The target was archaeal ribonuclease P protein component 1, with this sequence: MTEMNTTWIGQLLTVVESTDPTLIGRSGNVIDETQKTLTILENGHERVFGKAAIQFTLNDGTTVLSGSSLRQRPEDRMSRNYKEA

The starting binder was an antibody Fv: VH: QVQLQQSGPRLVRPSQTLSLTCAISGDSISKSLAFWSWIRQSPSRGLEWLGRTYVPVGWRNDYAVSVKSRITVNPDTSRNQFTLQLNSVTPEDTALYYCARTHLGGSGLGPFAFDYWGQGTLVTVSS VL: QSALTQPASVSGSPGQSITISCTGTSSDIGEYDYVNWYQQHPDKAPKVLLYEVSNRPSGVSSRFSGSKSGNTASLTISGLQAEDQADYHCSSLASSNPLVFGGGTKLTVL

Folding the sequences together gives this model.
Amino acid sequence: MTEMNTTWIGQLLTVVESTDPTLIGRSGNVIDETQKTLTILENGHERVFGKAAIQFTLNDGTTVLSGSSLRQRPEDRMSRNYKEA
Amino acid sequence: QVQLQQSGPRLVRPSQTLSLTCAISGDSISKSLAFWSWIRQSPSRGLEWLGRTYVPVGWRNDYAVSVKSRITVNPDTSRNQFTLQLNSVTPEDTALYYCARTHLGGSGLGPFAFDYWGQGTLVTVSS
Amino acid sequence: QSALTQPASVSGSPGQSITISCTGTSSDIGEYDYVNWYQQHPDKAPKVLLYEVSNRPSGVSSRFSGSKSGNTASLTISGLQAEDQADYHCSSLASSNPLVFGGGTKLTVL
């Protein structure tokens, strides 16, 4: 599972589900990640999303990532051994 | 190529329910990362977004504040279509009704631009 | 009334440039860069002309351009042609609804 073991910085994030319906479909390149947040550059503006509030895809990928289950520091996420079920 | 084909009655009496169907070909309501909307148009109000349905990640509907107490949008994944139900209509609901798509993926124009529209159905609410 | 304000009508002669305005608020056009423009000929469904302020879909002429400043978005049609005679609608993401429309503008080519 290479998406979880690589940096998301520079990848195009698209929100595909959210507790806030105005977020669904919003997109931009990831410029920062913390344990609980993702920051994207959307049309020249920095937008901070709580990971718990979104499900998203990276670039044109079809794998939906659930931000609520990925609330880890990026260095911890990238070194973790993810099992494929 | 995506096509949206509308059907439903053109005359509805006041206090009844307006019901329209939009059949989808060239795309999948169950699998596409897309919103499927109903929009109406009248001379006095112009275009008015009414509501939408979104199926693939987790089924959800969103409705315009102005009609949320009277509207239901239902997806039908087995027939690849979606419906509008608008309850308790009055003559002010007389309009040309459209269904339309927005698409989240790279082949679309983003979640807020309607890239495909149905042919339109003029619905008259009159006694 | 419409959430976004457009002039009810504009006119121009062939070859001229015209601009149609779409004015909203700081909670729609001012906040977001999700302004779209639609062209609608009589008895036809609207067609996307511009999306996300200034982007043209494939097949849309470069005579159509878009911009925004503050709470106002603008559609400019250069080299006006008879077939440009149509209704023009703007829309935007808004904090209160995923989508709001302008009242529409009827363009007459003289």
């Amino acid at each position: 599972m290479t998406e979880m073991n690589t940096t998301w910085i520079g990848q195009l994030l698209t929100v595909v589900e959210s507790t806030d319906p105005t977020l669904i479909g919003r997109s931009g390149n990831v410029i920062d990640e913390t344990q609980k947040t993702l920051t994207i550059l959307e049309n020249g503006h920095e937008r901070v999303f709580g990971k718990a509030a979104i499900q998203f895809t990276l670039n044109d990928g079809t794998t939906v990532l659930s931000g609520s289950s990925l609330r880890q520091r990026p260095e911890d996420r990238m070194s973790r051994n993810y099992k494929e079920a | 190529q995506v096509q949206l084909q509308q059907s439903g009655p053109r005359l509805v009496r006041p206090s009844q329910t307006l019901s329209l169907t939009c059949a989808i070909s060239g795309d999948s309501i169950s699998k596409s990362l897309a919103f499927w909307s109903w929009i109406r148009q009248s001379p006095s109000r112009g275009l008015e977004w009414l509501g939408r349905t979104y199926v693939p990640v987790g089924w959800r509907n969103d409705y315009a504040v102005s009609v949320k107490s009277r509207i239901t949008v239902n997806p039908d994944t087995s027939r690849n279509q979606f419906t509008l139900q608008l309850n308790s209509v009055t003559p002010e609901d007389t309009a040309l009704y459209y269904c339309a798509r927005t698409h989240l993926g790279g082949s679309g124009l983003g979640p807020f631009a309607f890239d495909y529209w149905g042919q339109g159905t003029l619905v008259t609410v009159s006694s | 009334q419409s959430a976004l304000t457009q002039p009810a009508s504009v006119s121009g002669s062939p070859g001229q440039s015209i601009t149609i305005s779409c004015t909203g608020t700081s909670s729609d056009i001012g906040e977001y860069d999700y302004v779209n423009w639609y062209q609608q000929h009589p008895d036809k469904a609207p067609k996307v002309l511009l999306y996300e302020v200034s982007n043209r879909p494939s097949g849309v002429s470069s005579r159509f351009s878009g911009s925004k400043s503050g709470n106002t978005a603008s559609l400019t049609i250069s080299g006006l042609q008879a077939e440009d005679q149509a209704d023009y609608h703007c829309s935007s993401l808004a904090s209160s609804n995923p989508l709001v429309f302008g009242g529409g503008t009827k363009l007459t080519v003289l």

Residues are numbered sequentially along each chain. Binder residues are marked HC (heavy chain) or LC (light chain), and unmarked residues belong to the target. All structures and effects were computed, and none was measured by experiment.

In the starting model, the heavy chain covered the target's strand residues Val16, Glu17, Gly25 and Arg26, together with Pro21 in a helix and Ser18, Ile24 and Val64 in loops. The light chain met a more polar surface formed by Arg26, Glu42, Asn43 and Arg47. Each mutant was made from the best design so far, called the parent, and compared with it.

## LC Tyr32Trp

The LC Tyr32Trp mutant was predicted to bind the target less readily. In the parent, this CDR-L1 tyrosine lay against Arg26, but the mutant could not be placed reliably on the target. Either aromatic ring can stack with arginine, so the larger indole may simply have fitted poorly. The tyrosine was kept.

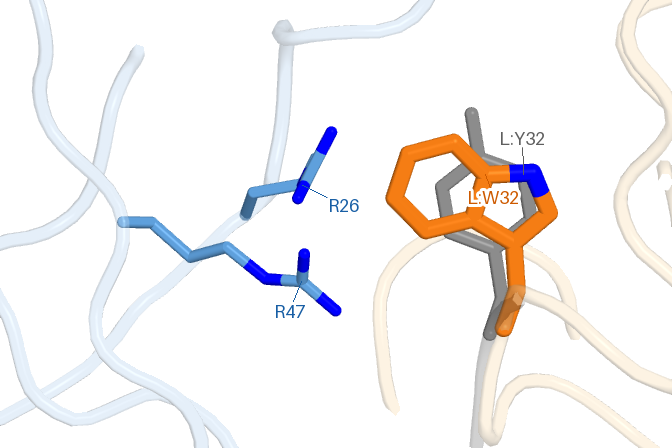
LC Tyr32Trp is overlaid on the parent's pose, with the old side chain gray, the new one orange, and target Arg26 and Arg47 blue. Here and below, any dashes link polar atoms that lie close in one sampled model; a bond that most other predictions lack is treated as absent in the text.

## HC Val57Ser and LC Tyr34Ser

This mutant combined HC Val57Ser with LC Tyr34Ser, and its predicted affinity worsened. HC Val57 in CDR-H2 had touched Val16, Glu17 and Val64, while LC Tyr34 in CDR-L1 had rested against Glu42 and hydrogen-bonded to it. No dependable model of the complex emerged. Serine offers less surface and reach than either residue, but the cost of each substitution could not be separated. Both were discarded.

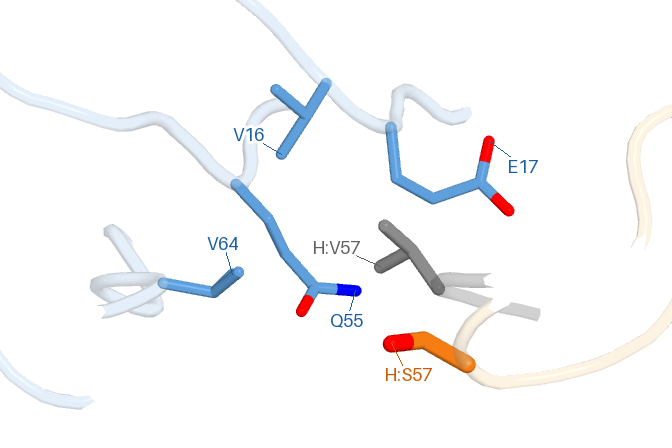
HC Val57Ser is overlaid on the parent's pose beside target Val16, Glu17, Gln55 and Val64.

## HC Phe35Tyr and HC Leu104Val

When introduced together, HC Phe35Tyr and HC Leu104Val impaired predicted binding. HC Phe35 in CDR-H1 had contacted Ile24, and HC Leu104 in CDR-H3 had covered Gly25. The mutant's placement was uncertain. A hydroxyl may have been unwelcome near the nonpolar Ile24, or valine may have been too short to reach a target residue with no side chain. The parent was retained.

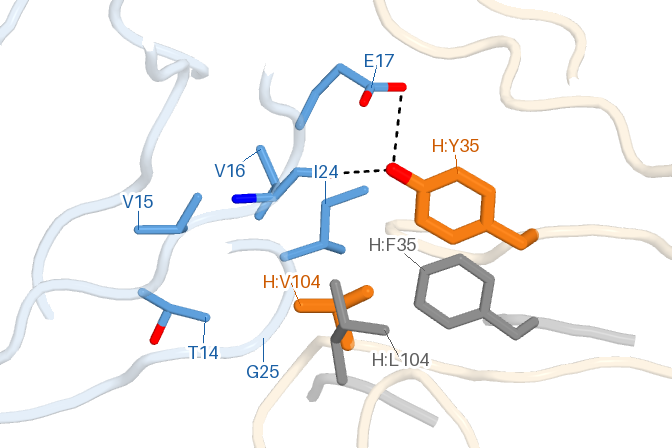
HC Leu104Val and HC Phe35Tyr are shown with target Thr14 to Glu17, Ile24 and Gly25.

## HC Gly58Arg and LC Pro98Leu

Consider HC Gly58Arg with LC Pro98Leu, a pair that improved computed binding. The CDR-H2 glycine had only grazed Glu17, whereas arginine lay against it and formed a salt bridge. In CDR-L3, the proline had made no lasting contact, whereas leucine reached Pro21 and Thr22 in the target's helix.

Elsewhere, LC Glu52 gained a hydrogen bond to Asn43, LC Asp33 left Asn43, and LC Glu31 lost its salt bridge and backbone hydrogen bond to Arg47. The new charge pairing and nonpolar contact probably outweighed these losses, though neither substitution could be credited alone. This mutant became the parent.

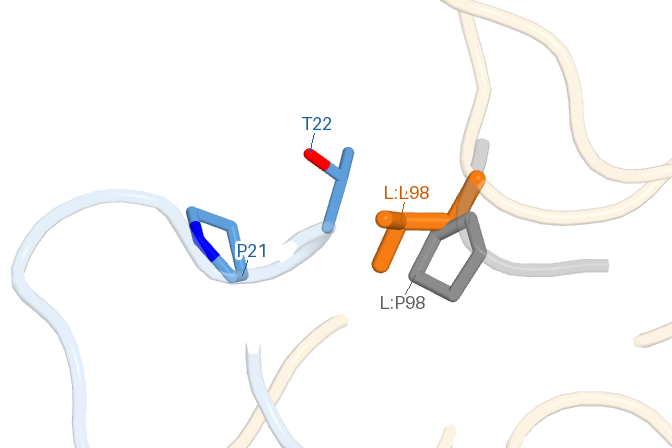
LC Pro98Leu is shown with target Pro21 and Thr22.

## LC Tyr34Lys

With LC Tyr34Lys introduced, predicted affinity fell sharply. The tyrosine had lain against Arg26 and Glu42 and hydrogen-bonded to the latter, and the mutant gave no trustworthy pose. Lysine might seem a natural partner for Glu42, but it removed the ring and would have brought positive charge near Arg26. Together with the earlier serine mutant, this suggested a need for an aromatic side chain with a polar tip. The tyrosine stayed.

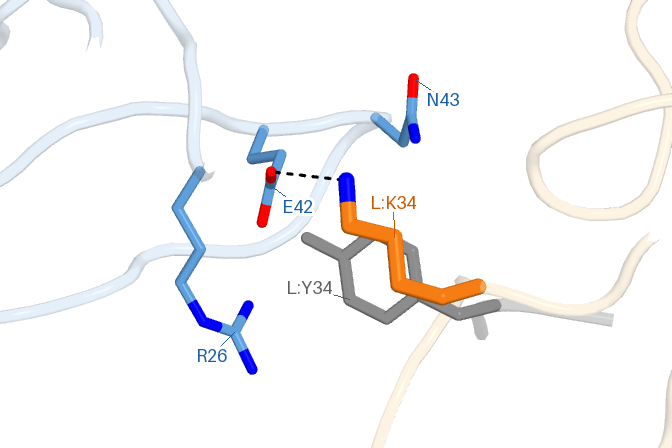
LC Tyr34Lys is shown with target Arg26, Glu42 and Asn43.

## HC His103Pro

The HC His103Pro mutant was predicted to bind far more readily. Neither residue at this CDR-H3 position made sustained contact with the target, so direct contacts did not explain the gain. Elsewhere, HC Pro111 settled against Arg26, and LC Glu52 exchanged its hydrogen bond to Asn43 for contact with Glu42. Proline restricts the backbone and may have held the loop in a favorable shape. The substitution was carried forward.

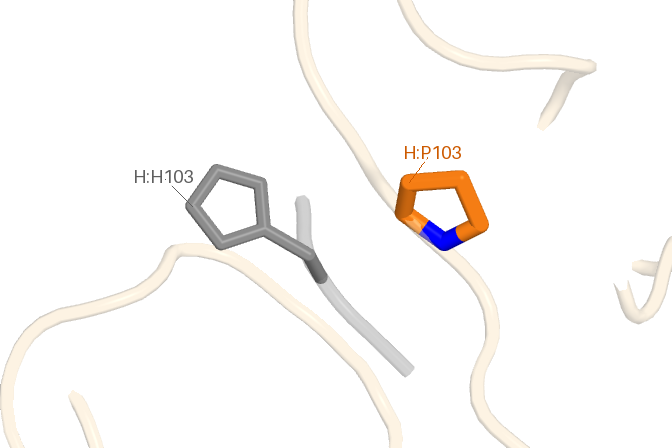
HC His103Pro is shown with no target residue near enough to be drawn.

## LC Glu52His

The substitution here was LC Glu52His, and computed affinity worsened. The CDR-L2 glutamate had sat near the like charge of Glu42, but it had also formed a salt bridge with Arg47 and a backbone hydrogen bond to His45. Histidine still touched Glu42 and Asn43 and made a backbone hydrogen bond to Asn43, but the links to His45 and Arg47 disappeared. HC Pro111 also left Arg26. Relieving the repulsion apparently did not repay these losses, and the glutamate was kept.

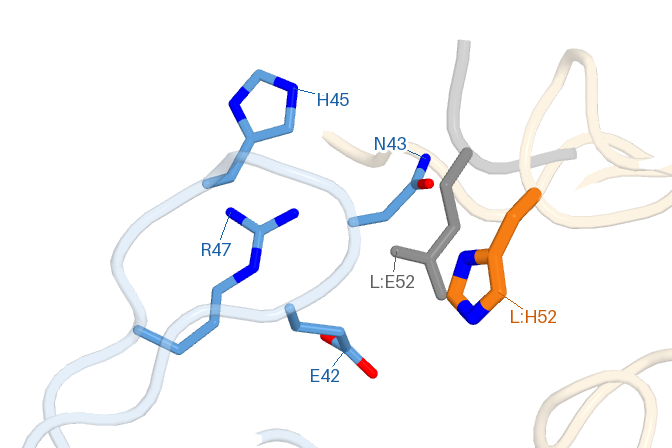
LC Glu52His is shown with target Glu42, Asn43, His45 and Arg47.

## HC Phe112Trp

When introduced into the parent, HC Phe112Trp severely impaired predicted binding. The CDR-H3 phenylalanine had rested on Thr22, whereas tryptophan only brushed Pro21 and Thr22. LC Leu98 also lost Thr22, and HC Pro111 lost Arg26. The larger ring thus made less contact, perhaps because it disturbed its neighbors, and it was not retained.

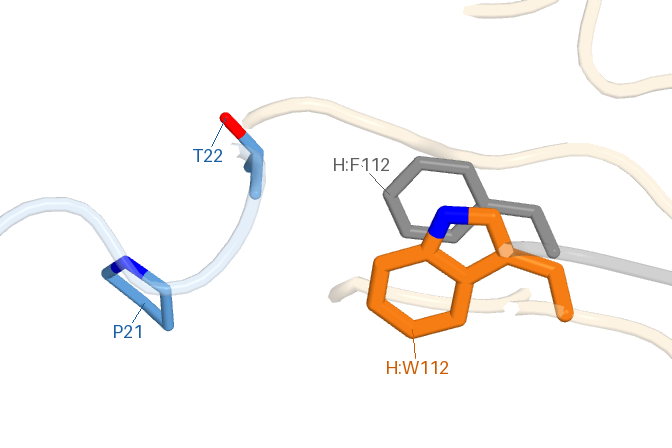
HC Phe112Trp is shown with target Pro21 and Thr22.

## HC Arg58His and HC Pro111Leu

Consider HC Arg58His with HC Pro111Leu, which made modelled binding much worse. Histidine, mostly uncharged at neutral pH, touched Glu17 without the arginine's salt bridge. In CDR-H3, leucine kept the proline's contact with Gly25 but not with Arg26. HC Arg52 also lost its hydrogen bond to the Pro21 backbone, and HC Phe112 left Thr22. Either substitution could have been responsible, and neither was kept.

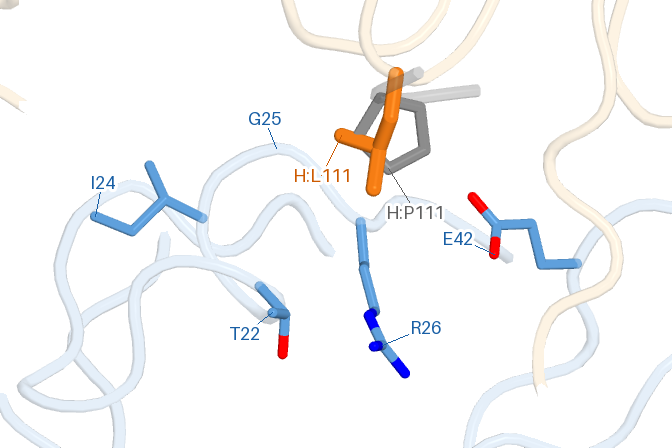
HC Pro111Leu is shown with target Thr22, Ile24, Gly25, Arg26 and Glu42.

## HC Gly110Leu

With HC Gly110Leu in place, predicted affinity dropped steeply. This CDR-H3 glycine had only skimmed Glu42 and Asn43, and leucine found no stable contact. The binder shifted, separating HC Leu104 from Gly25, HC Pro111 from Arg26 and LC Asp33 from His45. The loop probably needed glycine's small size or backbone freedom, and the parent stood.

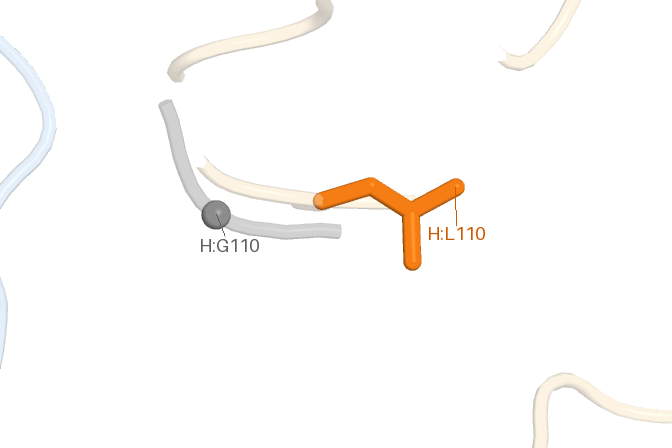
HC Gly110Leu is shown with the parent overlaid on the mutant's pose and no target residue close enough to be drawn.

## HC Gly105Arg and LC Asn55Lys

The mutant carrying HC Gly105Arg and LC Asn55Lys was predicted to bind less readily. The CDR-H3 glycine had hardly touched the target, whereas arginine lay against Asp60 and hydrogen-bonded to Thr57 and the backbone of Asp60 and Gly61. In CDR-L2, asparagine had bonded to the Asn43 backbone, and lysine still bonded to that residue.

However, the pose moved. HC Phe112 went from Thr22 to Arg26, HC Pro111 left Arg26, and LC Asp33 left His45. The new hydrogen bonds seemingly did not compensate for this rearrangement, and the pair was dropped.

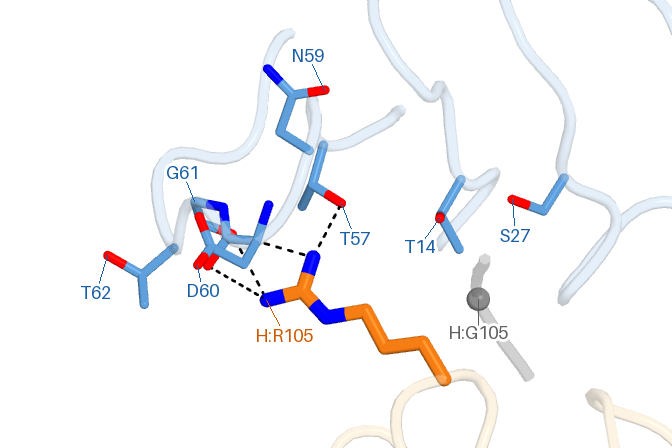
HC Gly105Arg is shown with target Thr14, Ser27, Thr57 and Asn59 to Thr62.

## HC Arg60Glu

This mutant carried HC Arg60Glu, and its computed affinity worsened greatly. The CDR-H2 arginine had formed a salt bridge with Glu17, hydrogen-bonded to the Ser18 backbone and lain against Ile24. No reliable complex was obtained with glutamate, which is shorter and would probably have repelled Glu17. The arginine was retained.

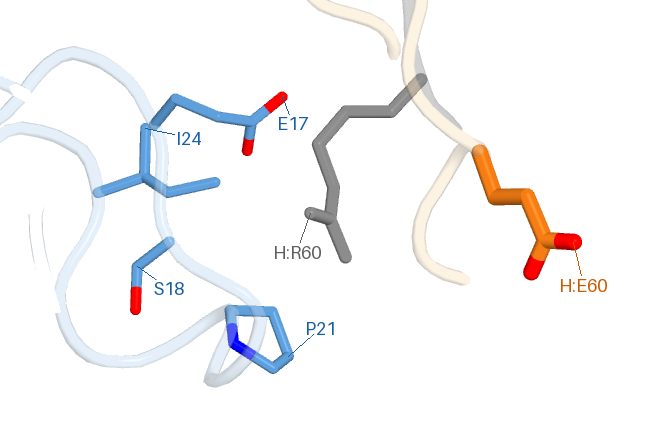
HC Arg60Glu is overlaid on the parent's pose beside target Glu17, Ser18, Pro21 and Ile24.

## HC Pro56Leu

When introduced into the parent, HC Pro56Leu improved predicted binding. The CDR-H2 proline had made no persistent contact, whereas leucine reached Val16, and the neighboring HC Val57 gained contact with Val64. In exchange, HC Leu33 left Val16 and HC Tyr54 lost its hydrogen bond to the Val16 backbone. Farther away, LC Asp33 traded a salt bridge with Arg47 for a backbone hydrogen bond, and LC Glu52 bonded to Asn43 again. Better burial of the target's valines was a plausible source of the gain. This mutant became the parent.

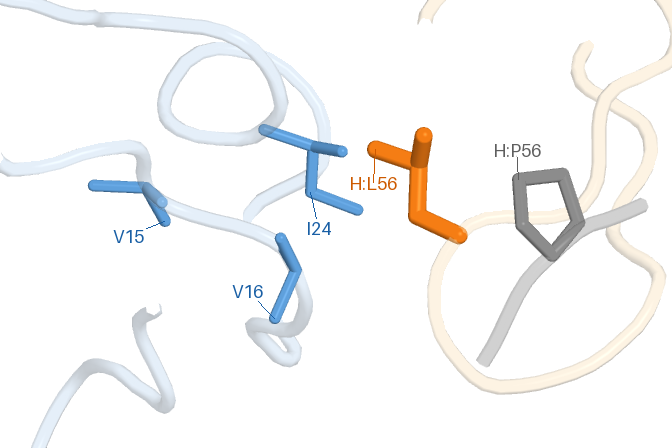
HC Pro56Leu is shown with target Val15, Val16 and Ile24.

## HC Val57Pro

Consider HC Val57Pro, which greatly weakened predicted binding. Valine had covered Val16 and Val64, whereas proline merely grazed Glu17. HC Arg60 lost its hold on Ser18 and Ile24, and LC Val53 left His45. The spread of these losses suggested that proline had distorted CDR-H2. The valine was kept.

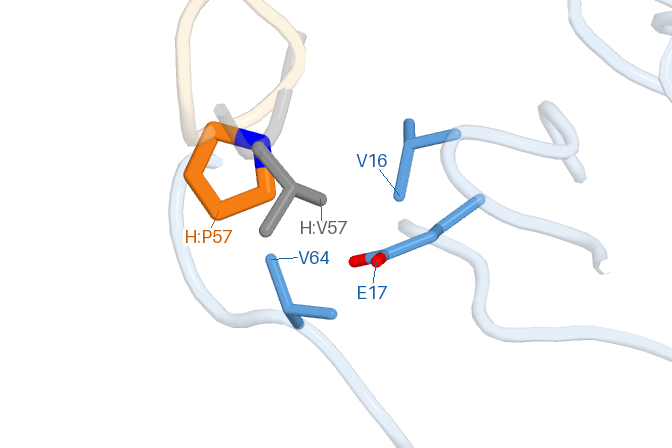
HC Val57Pro is shown with target Val16, Glu17 and Val64.

## HC Leu56Lys and HC Val57Pro

With HC Leu56Lys and HC Val57Pro introduced together, computed affinity fell far below the parent's. Leucine had rested on Val16, but lysine only brushed Val16 and Gly61. This time proline kept the valine's contacts with Val16 and Val64, so their loss was not an inevitable effect of proline. LC Val53 again left His45. A charge beside the nonpolar patch, a constrained backbone, or both may have been responsible. Neither substitution was kept.

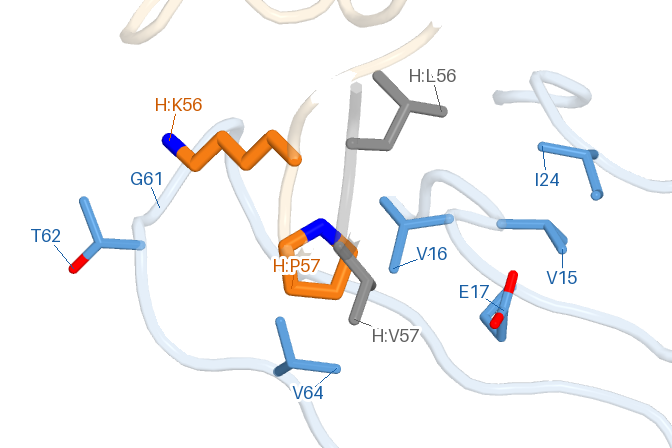
HC Val57Pro and HC Leu56Lys are shown with target residues including Val16, Glu17, Gly61 and Val64.

## The resulting design

The best design carried HC Pro56Leu, HC Gly58Arg, HC His103Pro and LC Pro98Leu. It was predicted to bind far better than the starting Fv, and its interface was modelled with confidence.

Its sequence was: VH: QVQLQQSGPRLVRPSQTLSLTCAISGDSISKSLAFWSWIRQSPSRGLEWLGRTYVLVRWRNDYAVSVKSRITVNPDTSRNQFTLQLNSVTPEDTALYYCARTPLGGSGLGPFAFDYWGQGTLVTVSS VL: QSALTQPASVSGSPGQSITISCTGTSSDIGEYDYVNWYQQHPDKAPKVLLYEVSNRPSGVSSRFSGSKSGNTASLTISGLQAEDQADYHCSSLASSNLLVFGGGTKLTVL

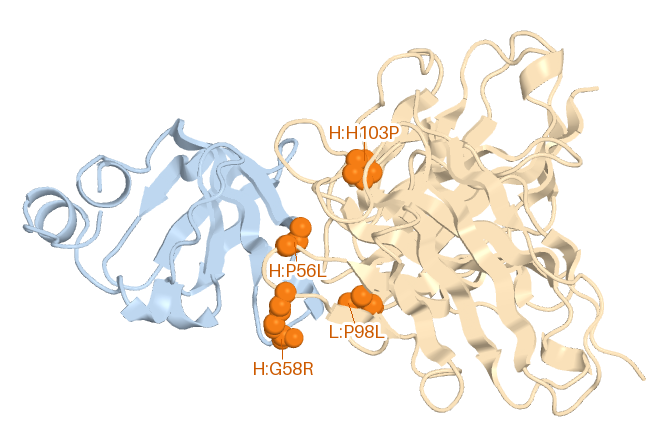
The whole final complex is shown with the target pale blue, the binder pale orange and the side chains that differ from the start as orange spheres.

On the heavy chain, the predictions favored aliphatic side chains at HC 56 and HC 57 over Val16 and Val64, and arginines at HC 58 and HC 60 beside Glu17. HC Phe35 and HC Tyr54 supplied rings against Ile24, while HC Arg52 bonded to the Pro21 backbone. In CDR-H3, the favored residues were proline at HC 103 and glycine at HC 110, probably for loop shape, with HC Leu104 on Gly25, HC Pro111 across Gly25 and Arg26, and HC Phe112 on Thr22.

On the light chain, the favored design placed LC Leu93 and LC Leu98 against the target's helix. The mixed charges of Arg26, Glu42 and Arg47 were best met by tyrosine at LC 34 and glutamate at LC 52, with LC Asp33 and LC Asn55 adding hydrogen bonds at His45 and Asn43, respectively.

The predictions disfavored negative charge at HC 60, lysine at LC 34, histidine at LC 52, proline at HC 57, leucine at HC 110, and tryptophan at LC 32 or HC 112. Every predicted gain came from positions that had made little or no contact, although not every such position tolerated change. The approach they favored was to keep the side chains already engaged and add complementary ones nearby without shifting the pose.